Researcher: The target is general transcription and DNA repair factor IIH subunit TFB5, from Sordariomycetes: MPKARRGVLIECDPSIKSIIMNIDSENNEYILHDLDDTHLVIQENKIQDLKRKLDDRLKETVQEIERDSDSDRDVKDGKGR

The starting nanobody, numbered sequentially along its chain, is: QVQLQESGGGLVQAGGSLRLSCKASGIFRDIDVMTWYRQAPGKERELVALIDDDGVTVTVDSVKGRFTISRDNVQNTVYLEMNNLKPEDTAVYYCNAKDEEGGAQYWGQGTQVTVSS

The predicted pose of the binder on its target:
């Protein structure tokens, strides 16, 4: 690339940042800089792939909450909440 | 230890332009990221633009298309070219450098930018 690459600044709460860091942890292919608790710099050419993976992780989390609400089987003894 | 010196601030009319400079000097290995922040009276300091040692740049949406960050590695200087300035750009602009190894941060003293209508 003859030009310098562009990054995208992500501002998000720490819980979302943790998910992004988890996604990045295998190959370190997304995060260019971890600036502070609510800011990351992501490679511009990777931002769409990262958004897709983040959306998938968030959909899984929502579906797990819904399944736990609808199903209470083998939650073992019902004393856990 | 890294020392940062901002310059280029001043008073301009709306629609005008300024070019800020942040010269880094001192003993350091590699600066990972150099960042411009600004702080208006009564507001929190906010990130404006950054550039890293590979030349990757970021500019926040509020100044996108108006501000451009660049770097001169020979002079260890980072520039913020500000065009089409608006009164809401009035602030003290600070340069920040983040060290690659330990995440140590260094701050300049700031330079005042005032945009009059």
């Amino acid at each position: 690339m003859p030009k310098a690459r562009r990054g995208v600044l992500i501002e998000c709460d720490p819980s979302i940042k943790s998910i992004i860091m988890n996604i990045d942890s295998e190959n370190n292919e997304y995060i260019l800089h971890d600036l502070d608790d609510t800011h990351l710099v992501i490679q511009e050419n990777k931002i769409q792939d990262l958004k897709r993976k983040l959306d998938d992780r968030l959909k899984e989390t929502v579906q797990e909450i819904e399944r736990d609400s609808d199903s209470d089987r083998d939650v073992k003894d019902g004393k856990g909440r | 230890q890294v020392q940062l010196q901002e310059s280029g601030g001043g008073l301009v009319q709306a629609g005008g332009s300024l070019r800020l400079s942040c010269k880094a000097s001192g003993i350091f290995r590699d600066i990972d990221v150099m960042t411009w922040y600004r702080q208006a009276p009564g507001k929190e300091r906010e990130l404006v633009a950054l550039i890293d040692d590979d030349g990757v740049t970021v500019t926040v949406d509020s100044v996108k298309g108006r501000f451009t960050i660049s770097r001169d590695n020979v002079q260890n200087t980072v520039y913020l070219e500000m065009n089409n300035l608006k009164p809401e750009d009035t602030a003290v602009y600070y340069c920040n450098a983040k060290d690659e190894e330990g995440g140590a941060q260094y701050w300049g003293q700031g330079t005042q930018v005032t945009v009059s209508s």

Modeller: All structures and binding outcomes here are predictions from modelled interfaces, not measurements.

Researcher: What does D54E do in the binder's CDR2, where D54 has no steady target contact?

Modeller: It is predicted to be neutral and is not kept. The longer glutamate forms a salt bridge with target R5, while binder L50 loses its packing on target V41. The gain and loss may cancel.

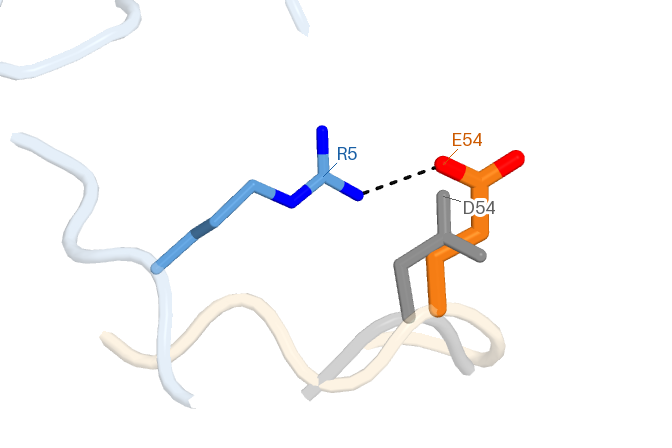
D54E beside target R5, with the old side chain gray, the new one orange and target residues blue. These views use one predicted model apiece and draw its polar contacts as dashes; the text counts only contacts that most of the models share.

Researcher: In CDR1, D32 hydrogen-bonds to target H33. What about D32E?

Modeller: The modelled interaction is essentially unchanged, so D32 stays. Glutamate keeps the bond and also packs on H33, and binder L47 reaches target L9. Either acid seems adequate here.

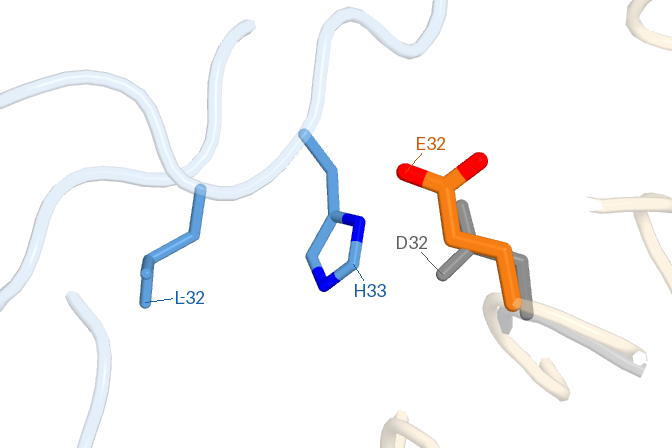
D32E with target L32 and H33.

Researcher: D53, in CDR2, makes no consistent contact with the target. How does D53S fare?

Modeller: It scores level with the starting design, which remains the best design so far. Serine finds no steady partner either, probably explaining the indifference.

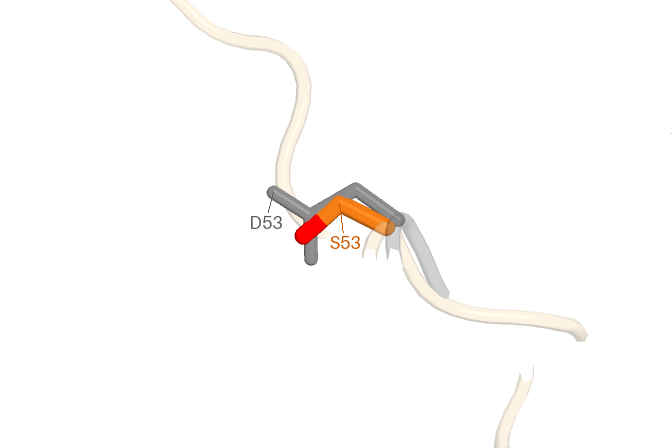
D53S, with no target residue close enough to be drawn.

Researcher: L50, also in CDR2, rests against target L35 and V41. What happens with L50E?

Modeller: This variant is predicted to bind more weakly and is dropped. It has no reliable modelled pose, but a charge is probably costly against those two nonpolar side chains.

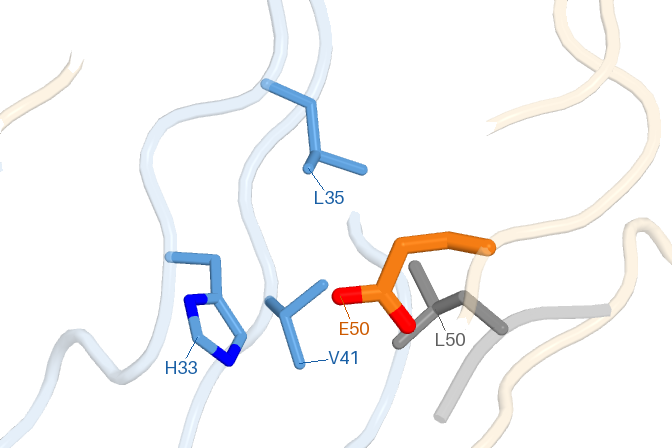
L50E with target H33, L35 and V41.

Researcher: And L50W, putting a large ring at that same contact?

Modeller: It scores below the starting design, and its placement is uncertain too. With both glutamate and tryptophan losing, the site seems to favor a nonpolar side chain of moderate size. Leucine stays.

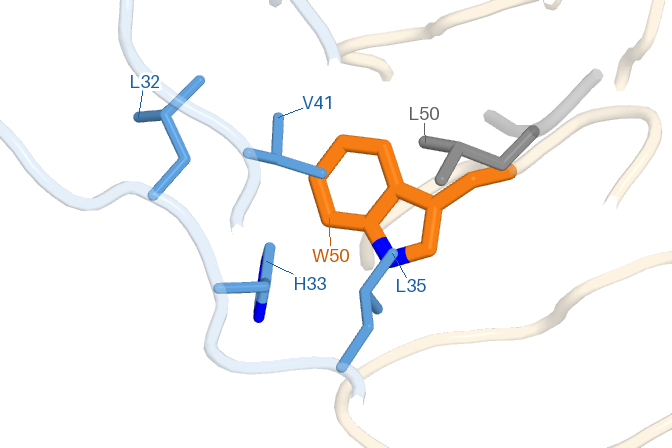
L50W with target L32, H33, L35 and V41.

Researcher: V56 in CDR2 packs against target R5, R6 and L32. What does V56F do?

Modeller: The modelled interaction gets stronger, making this the best design so far. The pose shifts, with F56 lying on target R6, G7 and V41. Binder V33 now packs on target L35, while in the framework Y37 hydrogen-bonds to target D36 and L47 meets target H39. Binder L50 loses V41, T57 loses its backbone hydrogen bond to G7, and V58 leaves G7. The gain may come from the new seating as much as from the ring.

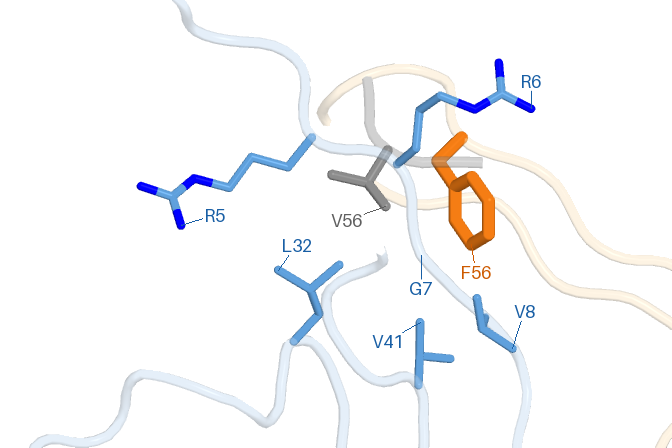
V56F with target R5, R6, G7, V8, L32 and V41.

Researcher: What if F56S replaces that ring on R6, G7 and V41 with a small polar group?

Modeller: The mutation is predicted to be neutral, and F56 is retained. Serine only grazes target R5. In CDR3, K98 gains packing on target D34 and loses a hydrogen bond to the backbone of target L35. The ring's contacts thus appear dispensable, so they cannot alone explain its advantage over valine.

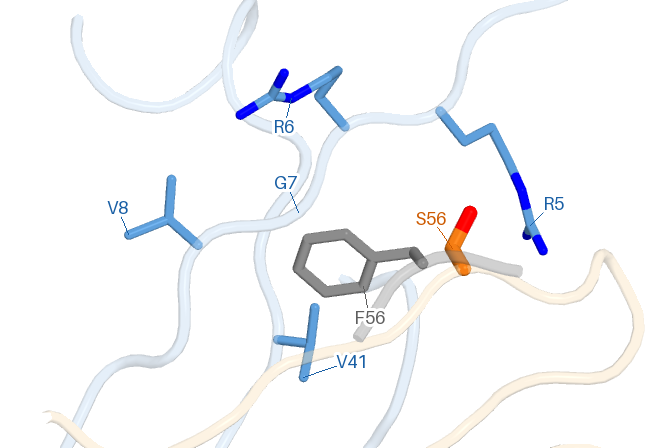
F56S with target R5, R6, G7, V8 and V41.

Researcher: V33 in CDR1 sits against target H33 and L35. How about V33M?

Modeller: Predicted binding is weaker, so valine stays. There is no dependable pose to inspect, though a longer side chain may fit poorly where compact valine sits.

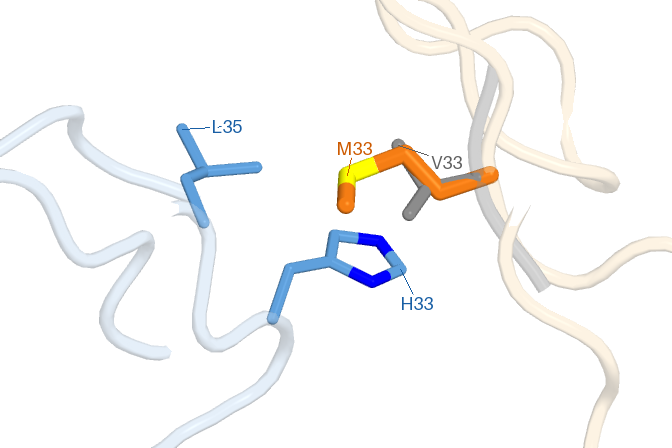
V33M with target H33 and L35.

Researcher: Returning to F56 on target R6, G7 and V41, what comes of F56W?

Modeller: It scores about the same as the best design so far and is not adopted. Tryptophan covers the same residues, binder D32 adds packing on target H33, and K98 makes the same trade as with serine. Position 56 seems to tolerate very different sizes.

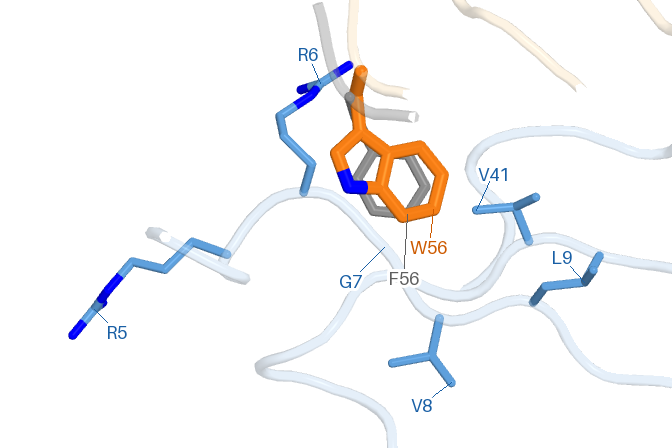
F56W with target R5, R6, G7, V8, L9 and V41.

Researcher: Consider V33Y, D54L and F56V together. Beforehand, V33 touches target H33 and L35, D54 brushes R5, and F56 lies on R6, G7 and V41.

Modeller: The combination is predicted to be deleterious and is discarded. Y33 and L54 keep their predecessors' contacts, while V56 returns to target R5, R6 and L32. The pose shifts: binder T57 regains its backbone bond to G7, and V58 packs on G7 and V41. Lost are the hydrogen bonds from Y37 to target D36 and K98 to the D34 backbone, and L47's contact with H39. This resembles an undoing of the earlier shift, though no single mutation can be blamed.

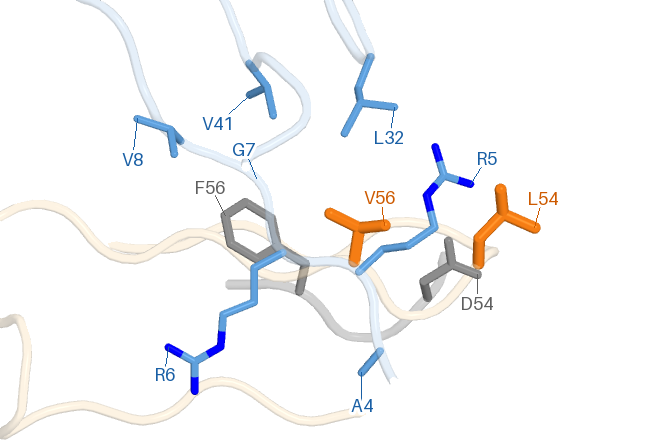
F56V and D54L with target A4, R5, R6, G7, V8, L32 and V41.

Researcher: D52 in CDR2 both hydrogen-bonds to and packs on target H33. What is the effect of D52Y?

Modeller: The modelled interaction gets much weaker, and D52 stays. No convincing pose emerges. Tyrosine removes the charge and adds bulk, either of which could disrupt the pairing with H33.

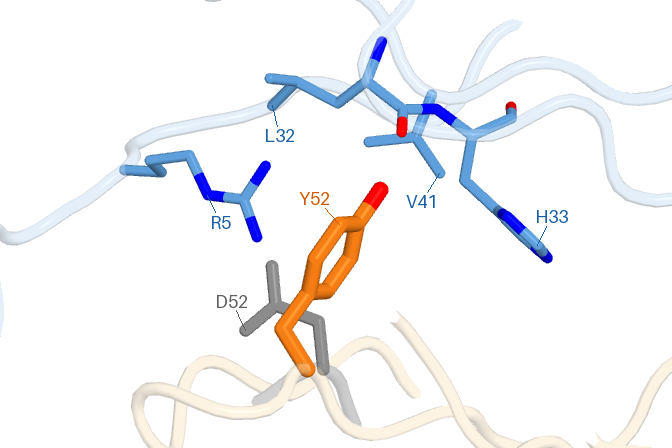
D52Y with target R5, L32, H33 and V41.

Researcher: V58 in CDR2 packs on target L9. Where does V58D land?

Modeller: It scores above the best design so far and takes its place. Aspartate still packs on L9. Binder L50 moves from target L35 onto L9 and V41, and F56 loses target R6. The new acid has no salt bridge or hydrogen bond to the target, so its own contacts don't explain the gain, though L50's repacking may contribute.

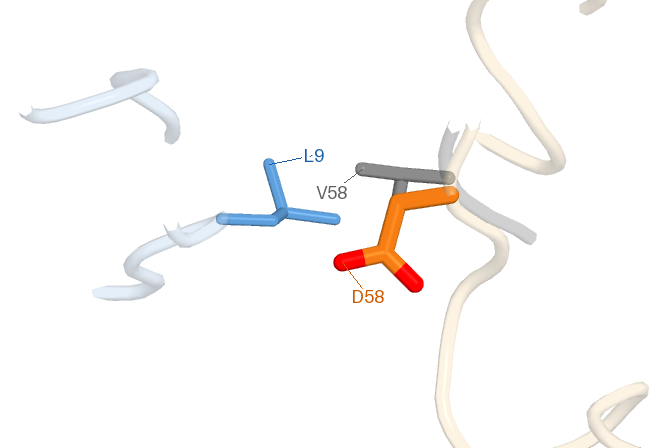
V58D with target L9.

Researcher: What about D52E, lengthening the acid that bonds to and packs on target H33?

Modeller: That variant is predicted to bind far more weakly and is set aside. Its pose is unresolved. Since the charge is preserved, aspartate's short reach probably matters, which fits the tyrosine result too.

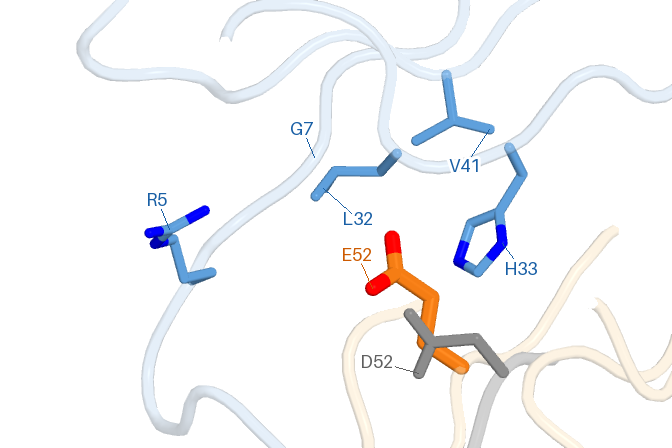
D52E with target R5, G7, L32, H33 and V41.

Researcher: Take F28M, D54E and F56Y together. F28 in CDR1 has no steady contact, D54 just skims target A4, and F56 packs on target G7 and V41.

Modeller: This variant is predicted to bind more tightly, and all three mutations carry forward. M28 also lacks a steady contact, and E54 packs on target R5. Y56 keeps the ring's packing and adds a hydrogen bond to the G7 backbone, a plausible benefit of its hydroxyl. Credit cannot be divided, however, and D54E alone was neutral in the starting design.

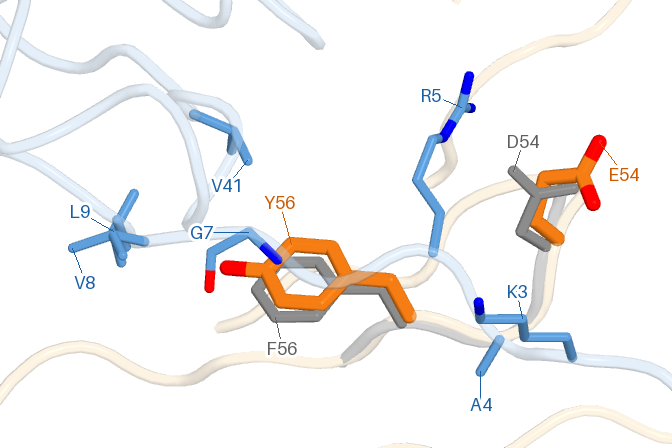
F56Y and D54E with target K3, A4, R5, G7, V8, L9 and V41.

Researcher: D52 now has a salt bridge to target R5 besides its hydrogen bond and packing with H33. What does D52A do?

Modeller: It scores below the best design so far, so aspartate remains. Alanine still packs on H33 but makes neither polar contact. Binder E54 picks up a hydrogen bond to H33, while V33 loses its contact there and Y56 its bond to G7. Removing the acid seems costly, though less so than crowding the site with a larger residue.

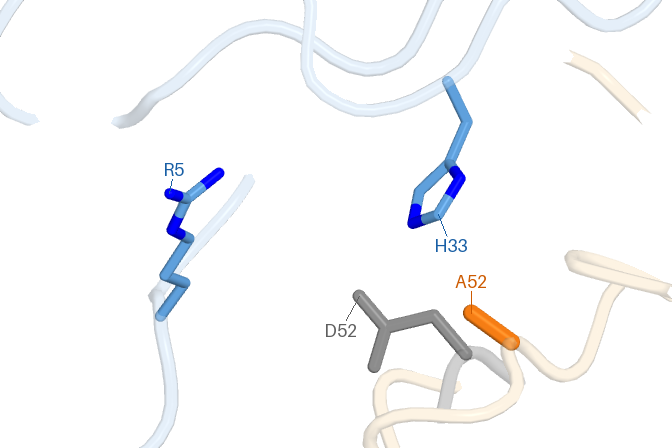
D52A with target R5 and H33.

Researcher: T59 in CDR2 makes only slight contact with target L9. And T59M?

Modeller: The modelled interaction gets weaker, and threonine is kept. Methionine likewise only brushes L9. Binder D32 gains a hydrogen bond to target H33 and K98 packs on target L35, but E100 in CDR3 loses both its hydrogen bond and its packing with H33. The cost may be indirect, as the local contact doesn't account for it.

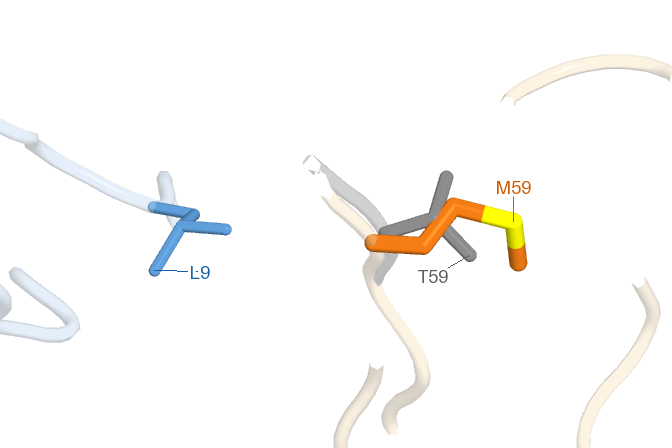
T59M with target L9.

Researcher: Which design is best overall?

Modeller: The one carrying F28M, D54E, V56Y and V58D. It scores far above the start, with a confidently predicted interface. Its sequence is: QVQLQESGGGLVQAGGSLRLSCKASGIMRDIDVMTWYRQAPGKERELVALIDDEGYTDTVDSVKGRFTISRDNVQNTVYLEMNNLKPEDTAVYYCNAKDEEGGAQYWGQGTQVTVSS

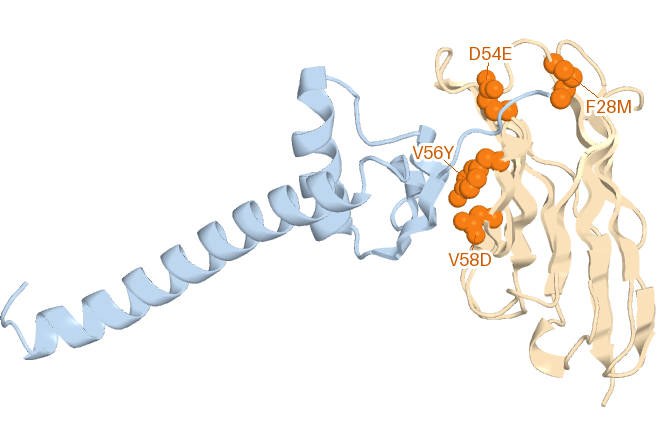
The whole final complex, with the target pale blue, the binder pale orange and side chains that differ from the start as orange spheres.

Researcher: What does this target want from a binder?

Modeller: The predictions favor nonpolar packing on its strands, combined with acids around target H33 and R5. Aspartate at binder position 52 is the clearest preference: it engages both, and every replacement tried lost ground. Binder E100 also hydrogen-bonds to H33, while D53 forms a salt bridge with R5 and E54 packs against it.

For packing, they favor compact V33 on target H33 and L35, and medium-sized L50 on target L9 and V41. Binder L47 covers L9 and H39, Y37 bonds to D36, and K98 bonds to the D34 backbone, although those three binder positions were never varied.

Position 56 is more permissive. Tyrosine both packs and bonds to the target's G7 backbone, but serine and tryptophan each matched phenylalanine, which beat valine. At 58, aspartate is favored over valine for unclear reasons.

The predictions argue against enlarging or removing the acid at 52, glutamate or tryptophan at 50, and methionine at 33 or 59. They also show that an added contact can leave predicted binding unchanged, so each mutation is best judged across the whole interface.